Mutations in a minibinder against the thioesterase PaaI

The target is the bacterial hydroxyphenylacetyl-CoA thioesterase PaaI, and the site is a patch of its β-strands with the adjoining loops. The binder is a helical minibinder of 78 residues.

Target sequence: MSDEHVTLSGELKEWLLNDPFPRLLGVEIVELKPGYSRVRLKVTEQMTNIHGITHGGVIFTVADVAFGTASNSRGVPAVGINMNISYLKKSTPGDELVATAREENLTRHTGLYRITVENQRGELVAVASGLVYRQNRQKET

Starting binder sequence: GIHAEAERLIALVPQVPDGEAEAAFDEAYESLLRTGAAIVNDPNLSRREKRQHFARQDELFEELFDAEDAVDARIANQ

Predicted complex (target, then binder):
Amino acid sequence: MSDEHVTLSGELKEWLLNDPFPRLLGVEIVELKPGYSRVRLKVTEQMTNIHGITHGGVIFTVADVAFGTASNSRGVPAVGINMNISYLKKSTPGDELVATAREENLTRHTGLYRITVENQRGELVAVASGLVYRQNRQKET
Amino acid sequence: GIHAEAERLIALVPQVPDGEAEAAFDEAYESLLRTGAAIVNDPNLSRREKRQHFARQDELFEELFDAEDAVDARIANQ
């Protein structure tokens, strides 16, 4: 039996899934592993900006959920410090956006993640990077 | 360098009067957060150089927590 396979605790997984704002938008977690997350969102007509294309905030949200679930997936509470996003391709209602977050660097107190957002055709809609502070203190009061 | 402000603020934490320790800690902690954002956003840093700076930032978090522990011990012994 390999001790290298670590499954997220039920409490952590449920806590990560019980996030009101992503749920309001219909964000679903597709895959969640230590340091990795894959989430999806179906773009609706209500998610457009004044030009009729997907609101940048929706694209940011799906990326942010992937980032937050990946960075919290190792059992150490992690809070976002910084996130940068570049919007590379227009998206429209009917698109399925899939965000994938991968751990690029991990220290005791920081984590750096790379996020890609792709549409249903595998085209890159956005790329992002995110930095978390990890609440990895051993001392208790 | 990019770490200079955080290094200075961390060094001050054990030196302030006990009643100022929480504020000094908070200021140093917030400086570490700003430093992290500066590392991510610096266009002149390579991926390798950013990793080295994040390793340094991790050390500074440890130094800050060690400083907090020293202050807590000092207060508890009064």
């Amino acid at each position: 039996m390999s001790d290298e396979h670590v499954t997220l605790s039920g409490e952590l997984k449920e806590w990560l899934l019980n996030d009101p704002f992503p749920r309001l938008l219909g964000v679903e977690i597709v895959e969640l592993k230590p340091g990795y997350s894959r989430v999806r969102l179906k773009v609706t007509e209500q998610m457009t900006n004044i030009h009729g294309i997907t609101h940048g905030g929706v694209i940011f949200t799906v990326a942010d959920v992937a980032f937050g679930t990946a960075s919290n997936s190792r059992g150490v509470p992690a809070v976002g410090i910084n996130m940068n996003i570049s919007y590379l391709k227009k998206s429209t209602p009917g698109d399925e956006l899939v965000a994938t977050a991968r751990e690029e660097n991990l220290t005791r107190h920081t984590g750096l993640y790379r996020i890609t957002v792709e549409n249903q055709r595998g085209e890159l809609v956005a790329v992002a990077s995110g930095l978390v502070y990890r609440q990895n203190r051993q001392k208790e009061t | 360098g990019i770490h200079a402000e955080a290094e200075r603020l961390i060094a001050l934490v054990p030196q302030v009067p006990d009643g100022e320790a929480e504020a000094a800690f908070d200021e140093a902690y917030e400086s570490l957060l700003r430093t992290g954002a500066a590392i991510v956003n610096d266009p002149n840093l390579s991926r390798r150089e950013k990793r080295q700076h994040f390793a340094r930032q991790d050390e500074l978090f440890e130094e800050l927590f060690d400083a907090e522990d020293a202050v807590d011990a000092r207060i508890a012994n009064q």

The target's strands present nonpolar or aromatic side chains (I81, L112, L131, Y133) alongside polar ones (N82, N84, E104, N105, T110), and its loops add T107, R108, H109 and R137. The binder meets this surface with its second and third helices. All structures and outcomes here are computed, with no assay behind them. Each trial is compared with the parent sequence, meaning the best design up to that point, and every mutation is in the binder.

In trial 1, the F54Y+D58Y variant looks like a far worse binder than the parent sequence in the prediction. Binder F54 originally rests on target L112 and L131, while D58 hydrogen-bonds to target T107 and the backbone of R108 and H109. The variant cannot be placed reliably on the target, and the loss cannot be assigned to either tyrosine alone.

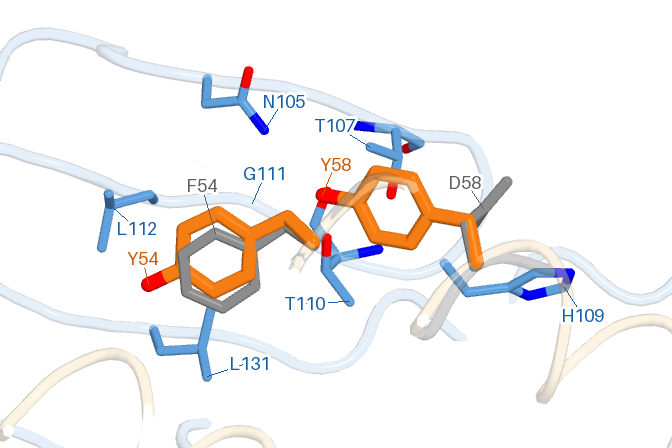
F54Y+D58Y laid onto the parent's pose near target T107, H109, L112 and L131, with old side chains in gray, new ones in orange and target residues in blue. Throughout, dashed lines are the polar contacts of just the one model drawn; the text counts only contacts that most of the models share.

In trial 2, E62Q counts as a loss for predicted binding. Binder E62 forms a salt bridge with target R108 and a hydrogen bond with H109. Glutamine has nearly the same shape but no charge, which suggests that the charge matters, although its own contacts are too uncertain to describe.

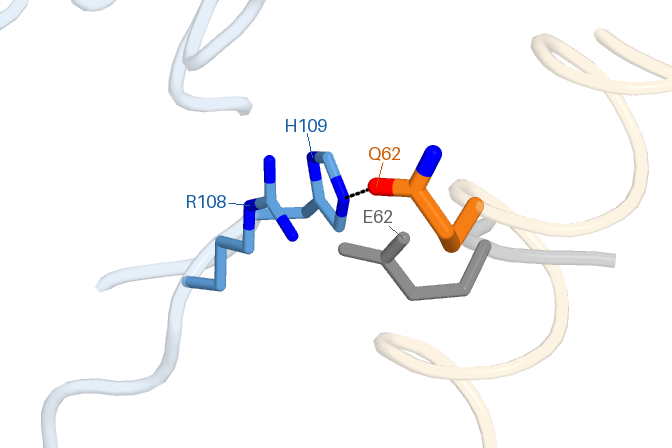
E62Q beside target R108 and H109.

In trial 3, the computed affinity of the F54I variant comes out behind that of the parent sequence. No dependable binding geometry emerges. Isoleucine is still hydrophobic, but it branches close to the backbone and may cover target L112 and L131 less well than the phenyl ring does.

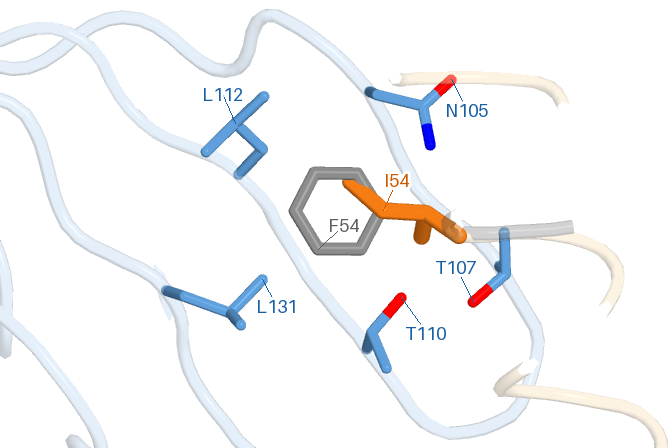
F54I with target N105, T107, T110, L112 and L131.

With E62Y in place in trial 4, predicted binding is far weaker than for the parent sequence. The binder's position on the target becomes uncertain. Like glutamine, tyrosine cannot form the salt bridge to target R108, and its bulky ring may also be hard to fit beside H109.

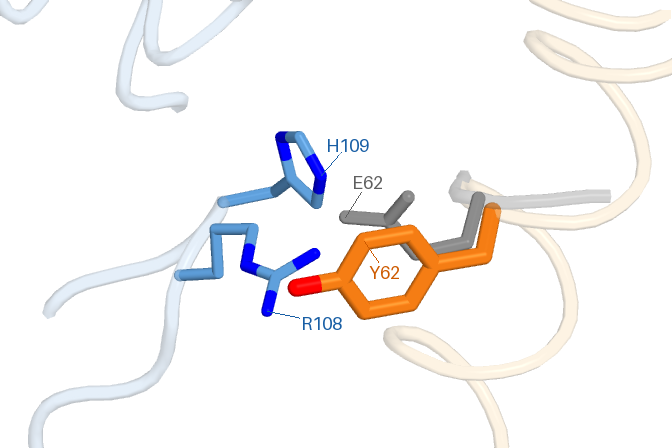
E62Y laid onto the parent's pose, with target R108 and H109.

In trial 5, the D58T variant is modelled as a much worse binder than the parent sequence, with no reliable bound arrangement. Aspartate nestles against the target loop from T107 to H109, where a carboxylate is well suited to accept hydrogen bonds. Threonine, neutral and shorter in reach, probably cannot reproduce those bonds.

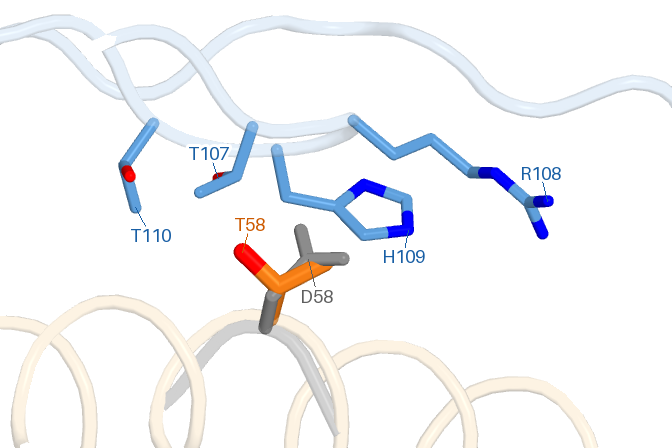
D58T laid onto the parent's pose, with target T107, R108, H109 and T110.

In trial 6, N41Y+F61M is a large loss for predicted binding. In the parent sequence, binder N41 hydrogen-bonds to target N84, and binder F61 lies against target H109 and Y133. Both contacting helices change at once and the complex is poorly defined, so the two effects cannot be separated.

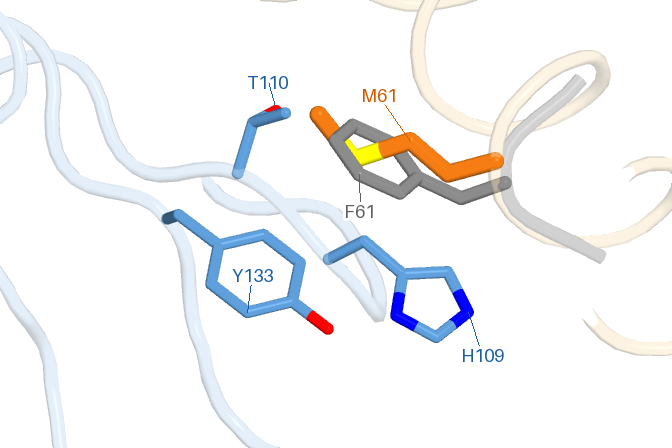
F61M with target H109, T110 and Y133.

In trial 7, the predicted affinity of the Y29F variant comes out far ahead of the parent's. Both rings, on the binder's second helix, pack against target Y133, so the contacts do not explain the gain. One possibility is that the tyrosine hydroxyl is partly buried without a hydrogen-bonding partner. Y29F is carried forward.

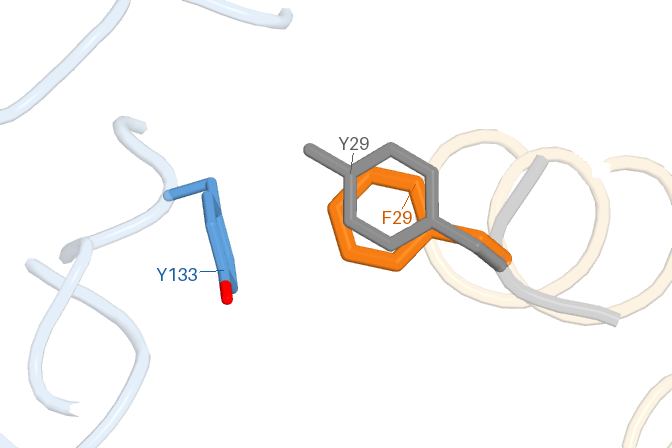
Y29F beside target Y133.

With A37V added in trial 8, modelled binding is stronger than for the parent sequence. This second-helix position sits against target N82 before and after the mutation. Valine's extra methyl groups plausibly fill the space between helix and strand more completely. A37V joins Y29F in the parent sequence.

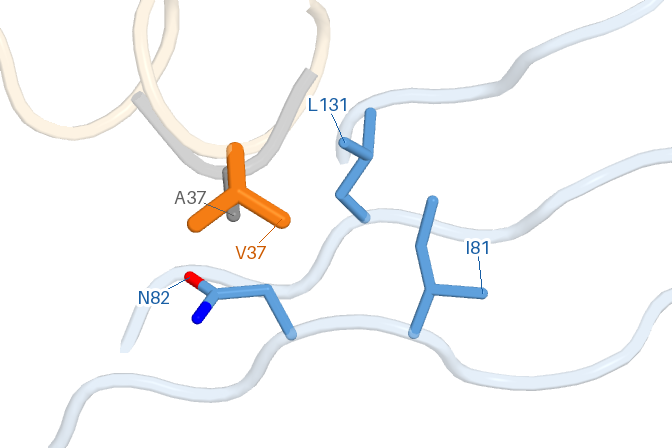
A37V with target I81, N82 and L131.

In trial 9, the F61Y variant is predicted to bind neither better nor worse than the parent sequence. Tyrosine keeps the ring contacts with target H109 and Y133, and binder F54 picks up a contact with target T110. The hydroxyl seems to be accommodated without benefit, and F61 stays.

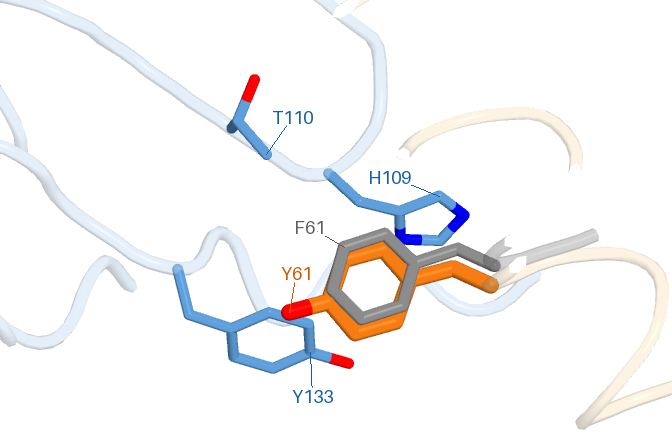
F61Y with target H109, T110 and Y133.

In trial 10, F65W rates as a loss for computed binding. Tryptophan still leans on target H109 and R137, and binder D58 gains packing against H109, but the hydrogen bond from the backbone at position 65 to target R137 disappears. The larger ring may shift this part of the third helix unfavorably.

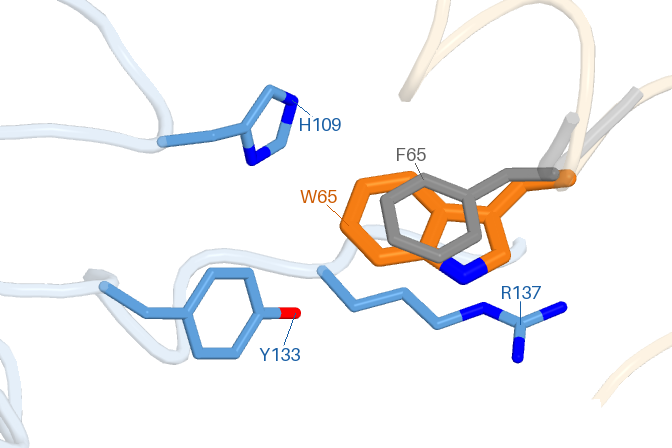
F65W with target H109, Y133 and R137.

In trial 11, the expected affinity of R51K+E68R comes out even with that of the parent sequence. Either side chain at binder position 51 only grazes target N105. Binder E68 has a salt bridge to target R137, whereas R68 finds no lasting partner, so that bridge appears dispensable, at least alongside R51K. Neither mutation is kept.

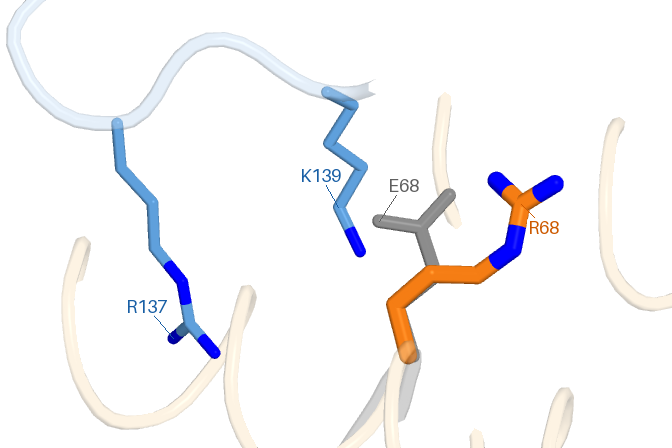
E68R with target R137 and K139.

With F54L+Q57L in place in trial 12, predicted binding is stronger than for the parent sequence. The contacts offer no clear reason. Binder L54 trades the ring's packing on target L112 and L131 for light contact with those residues and with N105, T107 and T110. Position 57 brushes target T110 as before, and binder D58 gains packing on target H109. Leucine favors helices and may steady this segment, but neither mutation can be credited alone. Both are carried forward.

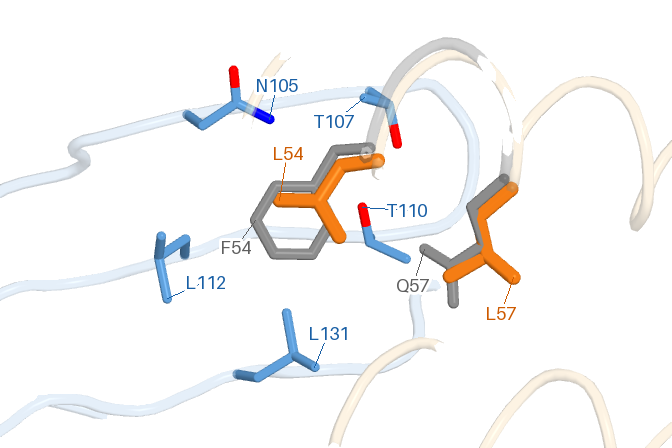
F54L+Q57L with target N105, T107, T110, L112 and L131.

In trial 13, the E62K+F65M variant looks like a worse binder than the parent sequence as modelled. K62 loses the salt bridge to target R108 and only skims H109, while M65 keeps contact with target R137 but not H109. Binder D58 exchanges packing on H109 for a hydrogen bond, and binder R51 no longer packs against target N105. A positive charge near R108 and thinner coverage of H109 could each contribute.

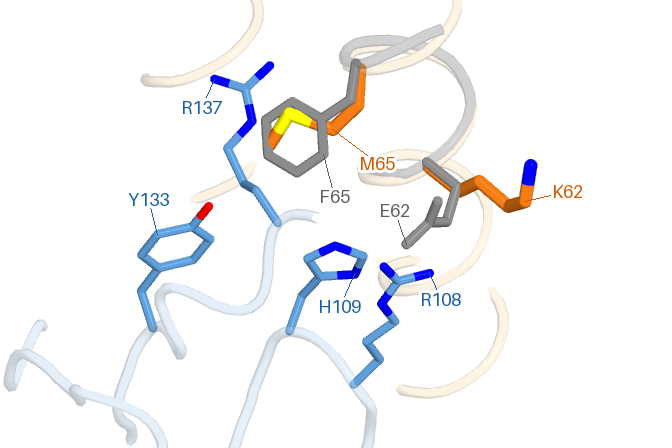
E62K+F65M with target R108, H109, Y133 and R137.

In trial 14, L54D is a heavy loss for predicted binding. Aspartate replaces leucine's light, scattered contacts with a hydrogen bond to target N105, and binder R51 loses its packing on that residue. The new bond probably cannot repay the cost of placing a charge beside the nonpolar target residues L112 and L131.

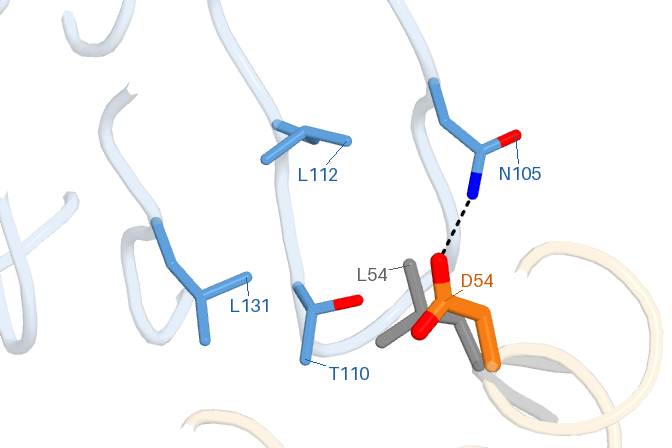
L54D with target N105, T110, L112 and L131.

In trial 15, the computed affinity of R47P+K50R is about level with the parent's. Binder position 47 gives up a faint contact with target E104, while position 50, previously free, now just reaches E104 and L112. Binder F65 gains a backbone hydrogen bond to target R137, and binder R51 loses packing on target N105. These changes are either minor or offsetting, and the pair is not retained.

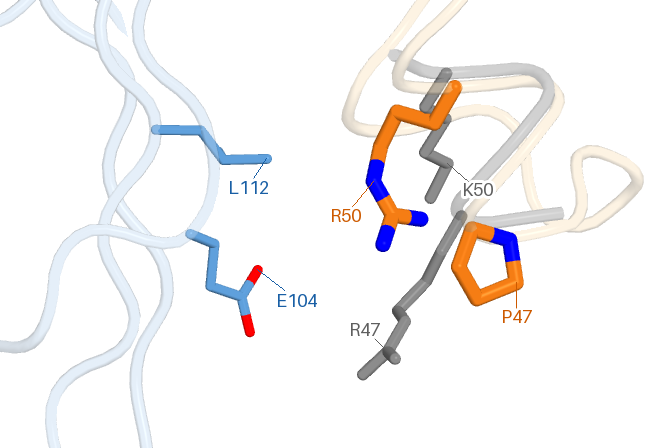
R47P+K50R with target E104 and L112.

With A55Y in place in trial 16, predicted binding is about the same as for the parent sequence. Alanine hardly reaches target T107, whereas tyrosine lies against it. The added contact brings no evident advantage, perhaps because the ring remains largely exposed, and A55 stays.

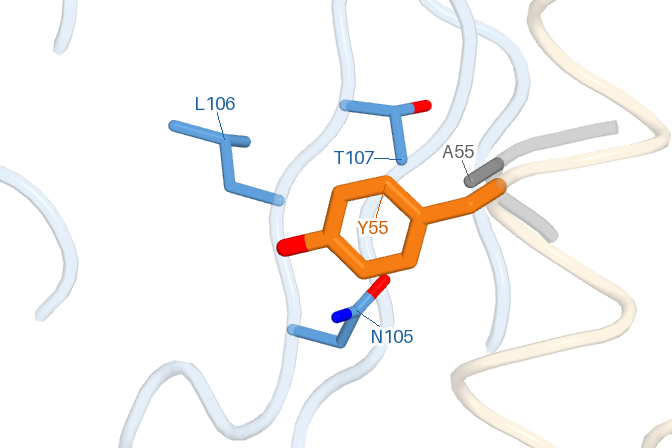
A55Y with target N105, L106 and T107.

In trial 17, the D58L variant is expected to be a far worse binder than the parent sequence, and it cannot be positioned with confidence. Leucine resembles aspartate in outline, but its side chain cannot hydrogen-bond to target T107 or the backbone of R108 and H109. Together with D58T, this suggests that the loop needs the carboxylate's chemistry.

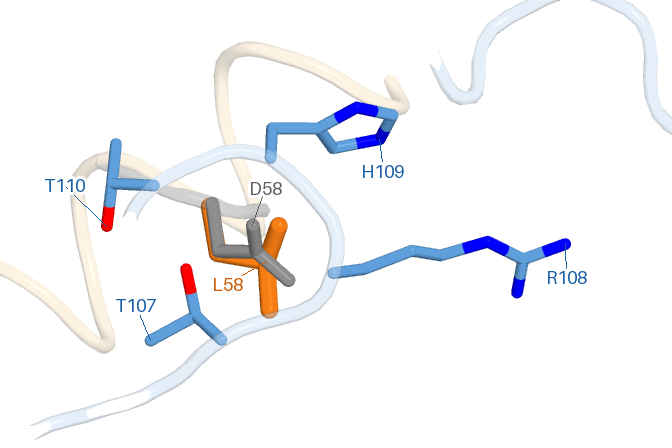
D58L laid onto the parent's pose, with target T107, R108, H109 and T110.

In trial 18, N41Y counts as a large loss for modelled binding. Asparagine hydrogen-bonds to target N82 and N84. Tyrosine packs against both and bonds to target N82, S129 and the backbone of N84, but binder L33 loses contact with target Y133. The larger residue may prop the second helix out of position. N41Y could therefore be enough to account for trial 6, leaving the effect of F61M unknown.

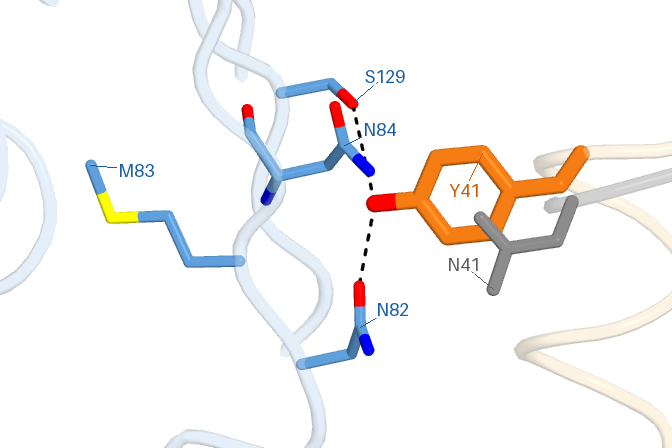
N41Y with target N82, M83, N84 and S129.

The best design overall is that of trial 12, carrying Y29F+A37V+F54L+Q57L. It is predicted to bind far better than the starting design, and its interface is modelled with confidence.

Final binder sequence: GIHAEAERLIALVPQVPDGEAEAAFDEAFESLLRTGVAIVNDPNLSRREKRQHLARLDELFEELFDAEDAVDARIANQ

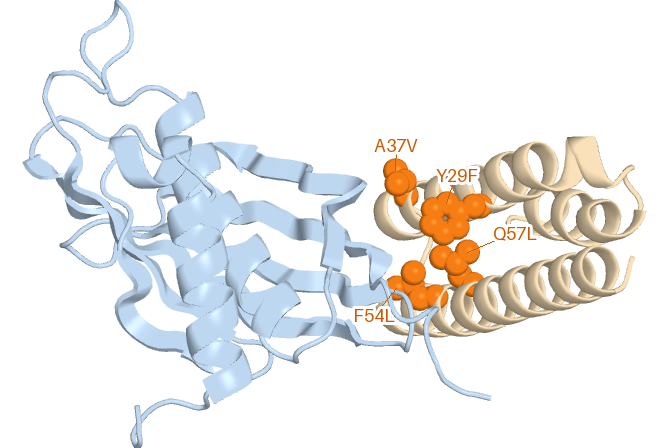
The whole final complex, with the target in pale blue, the binder in pale orange and the side chains that differ from the start as orange spheres.

Against this target, the predictions favor acidic side chains facing the T107 to H109 loop and nonpolar packing across the strands. Binder D58 supplies hydrogen bonds to that loop, and E62 pairs with target R108 and H109. On the binder's second helix, the preferred residues are phenylalanine at 29 against target Y133, valine at 37 against target N82, and a compact asparagine at 41 bonding to target N82 and N84. Binder L33 and V40 add nonpolar contacts but are untested. On the third helix, position 61 accepts phenylalanine or tyrosine, 65 does better with phenylalanine than tryptophan, and leucines at 54 and 57 are favored as a pair. Positions 47, 50, 51, 55 and 68 tolerate the mutations tried. The predictions argue against replacing either acid at 58 or 62, placing aspartate or isoleucine at 54, or enlarging 41 to tyrosine, even where the new side chain makes contacts of its own.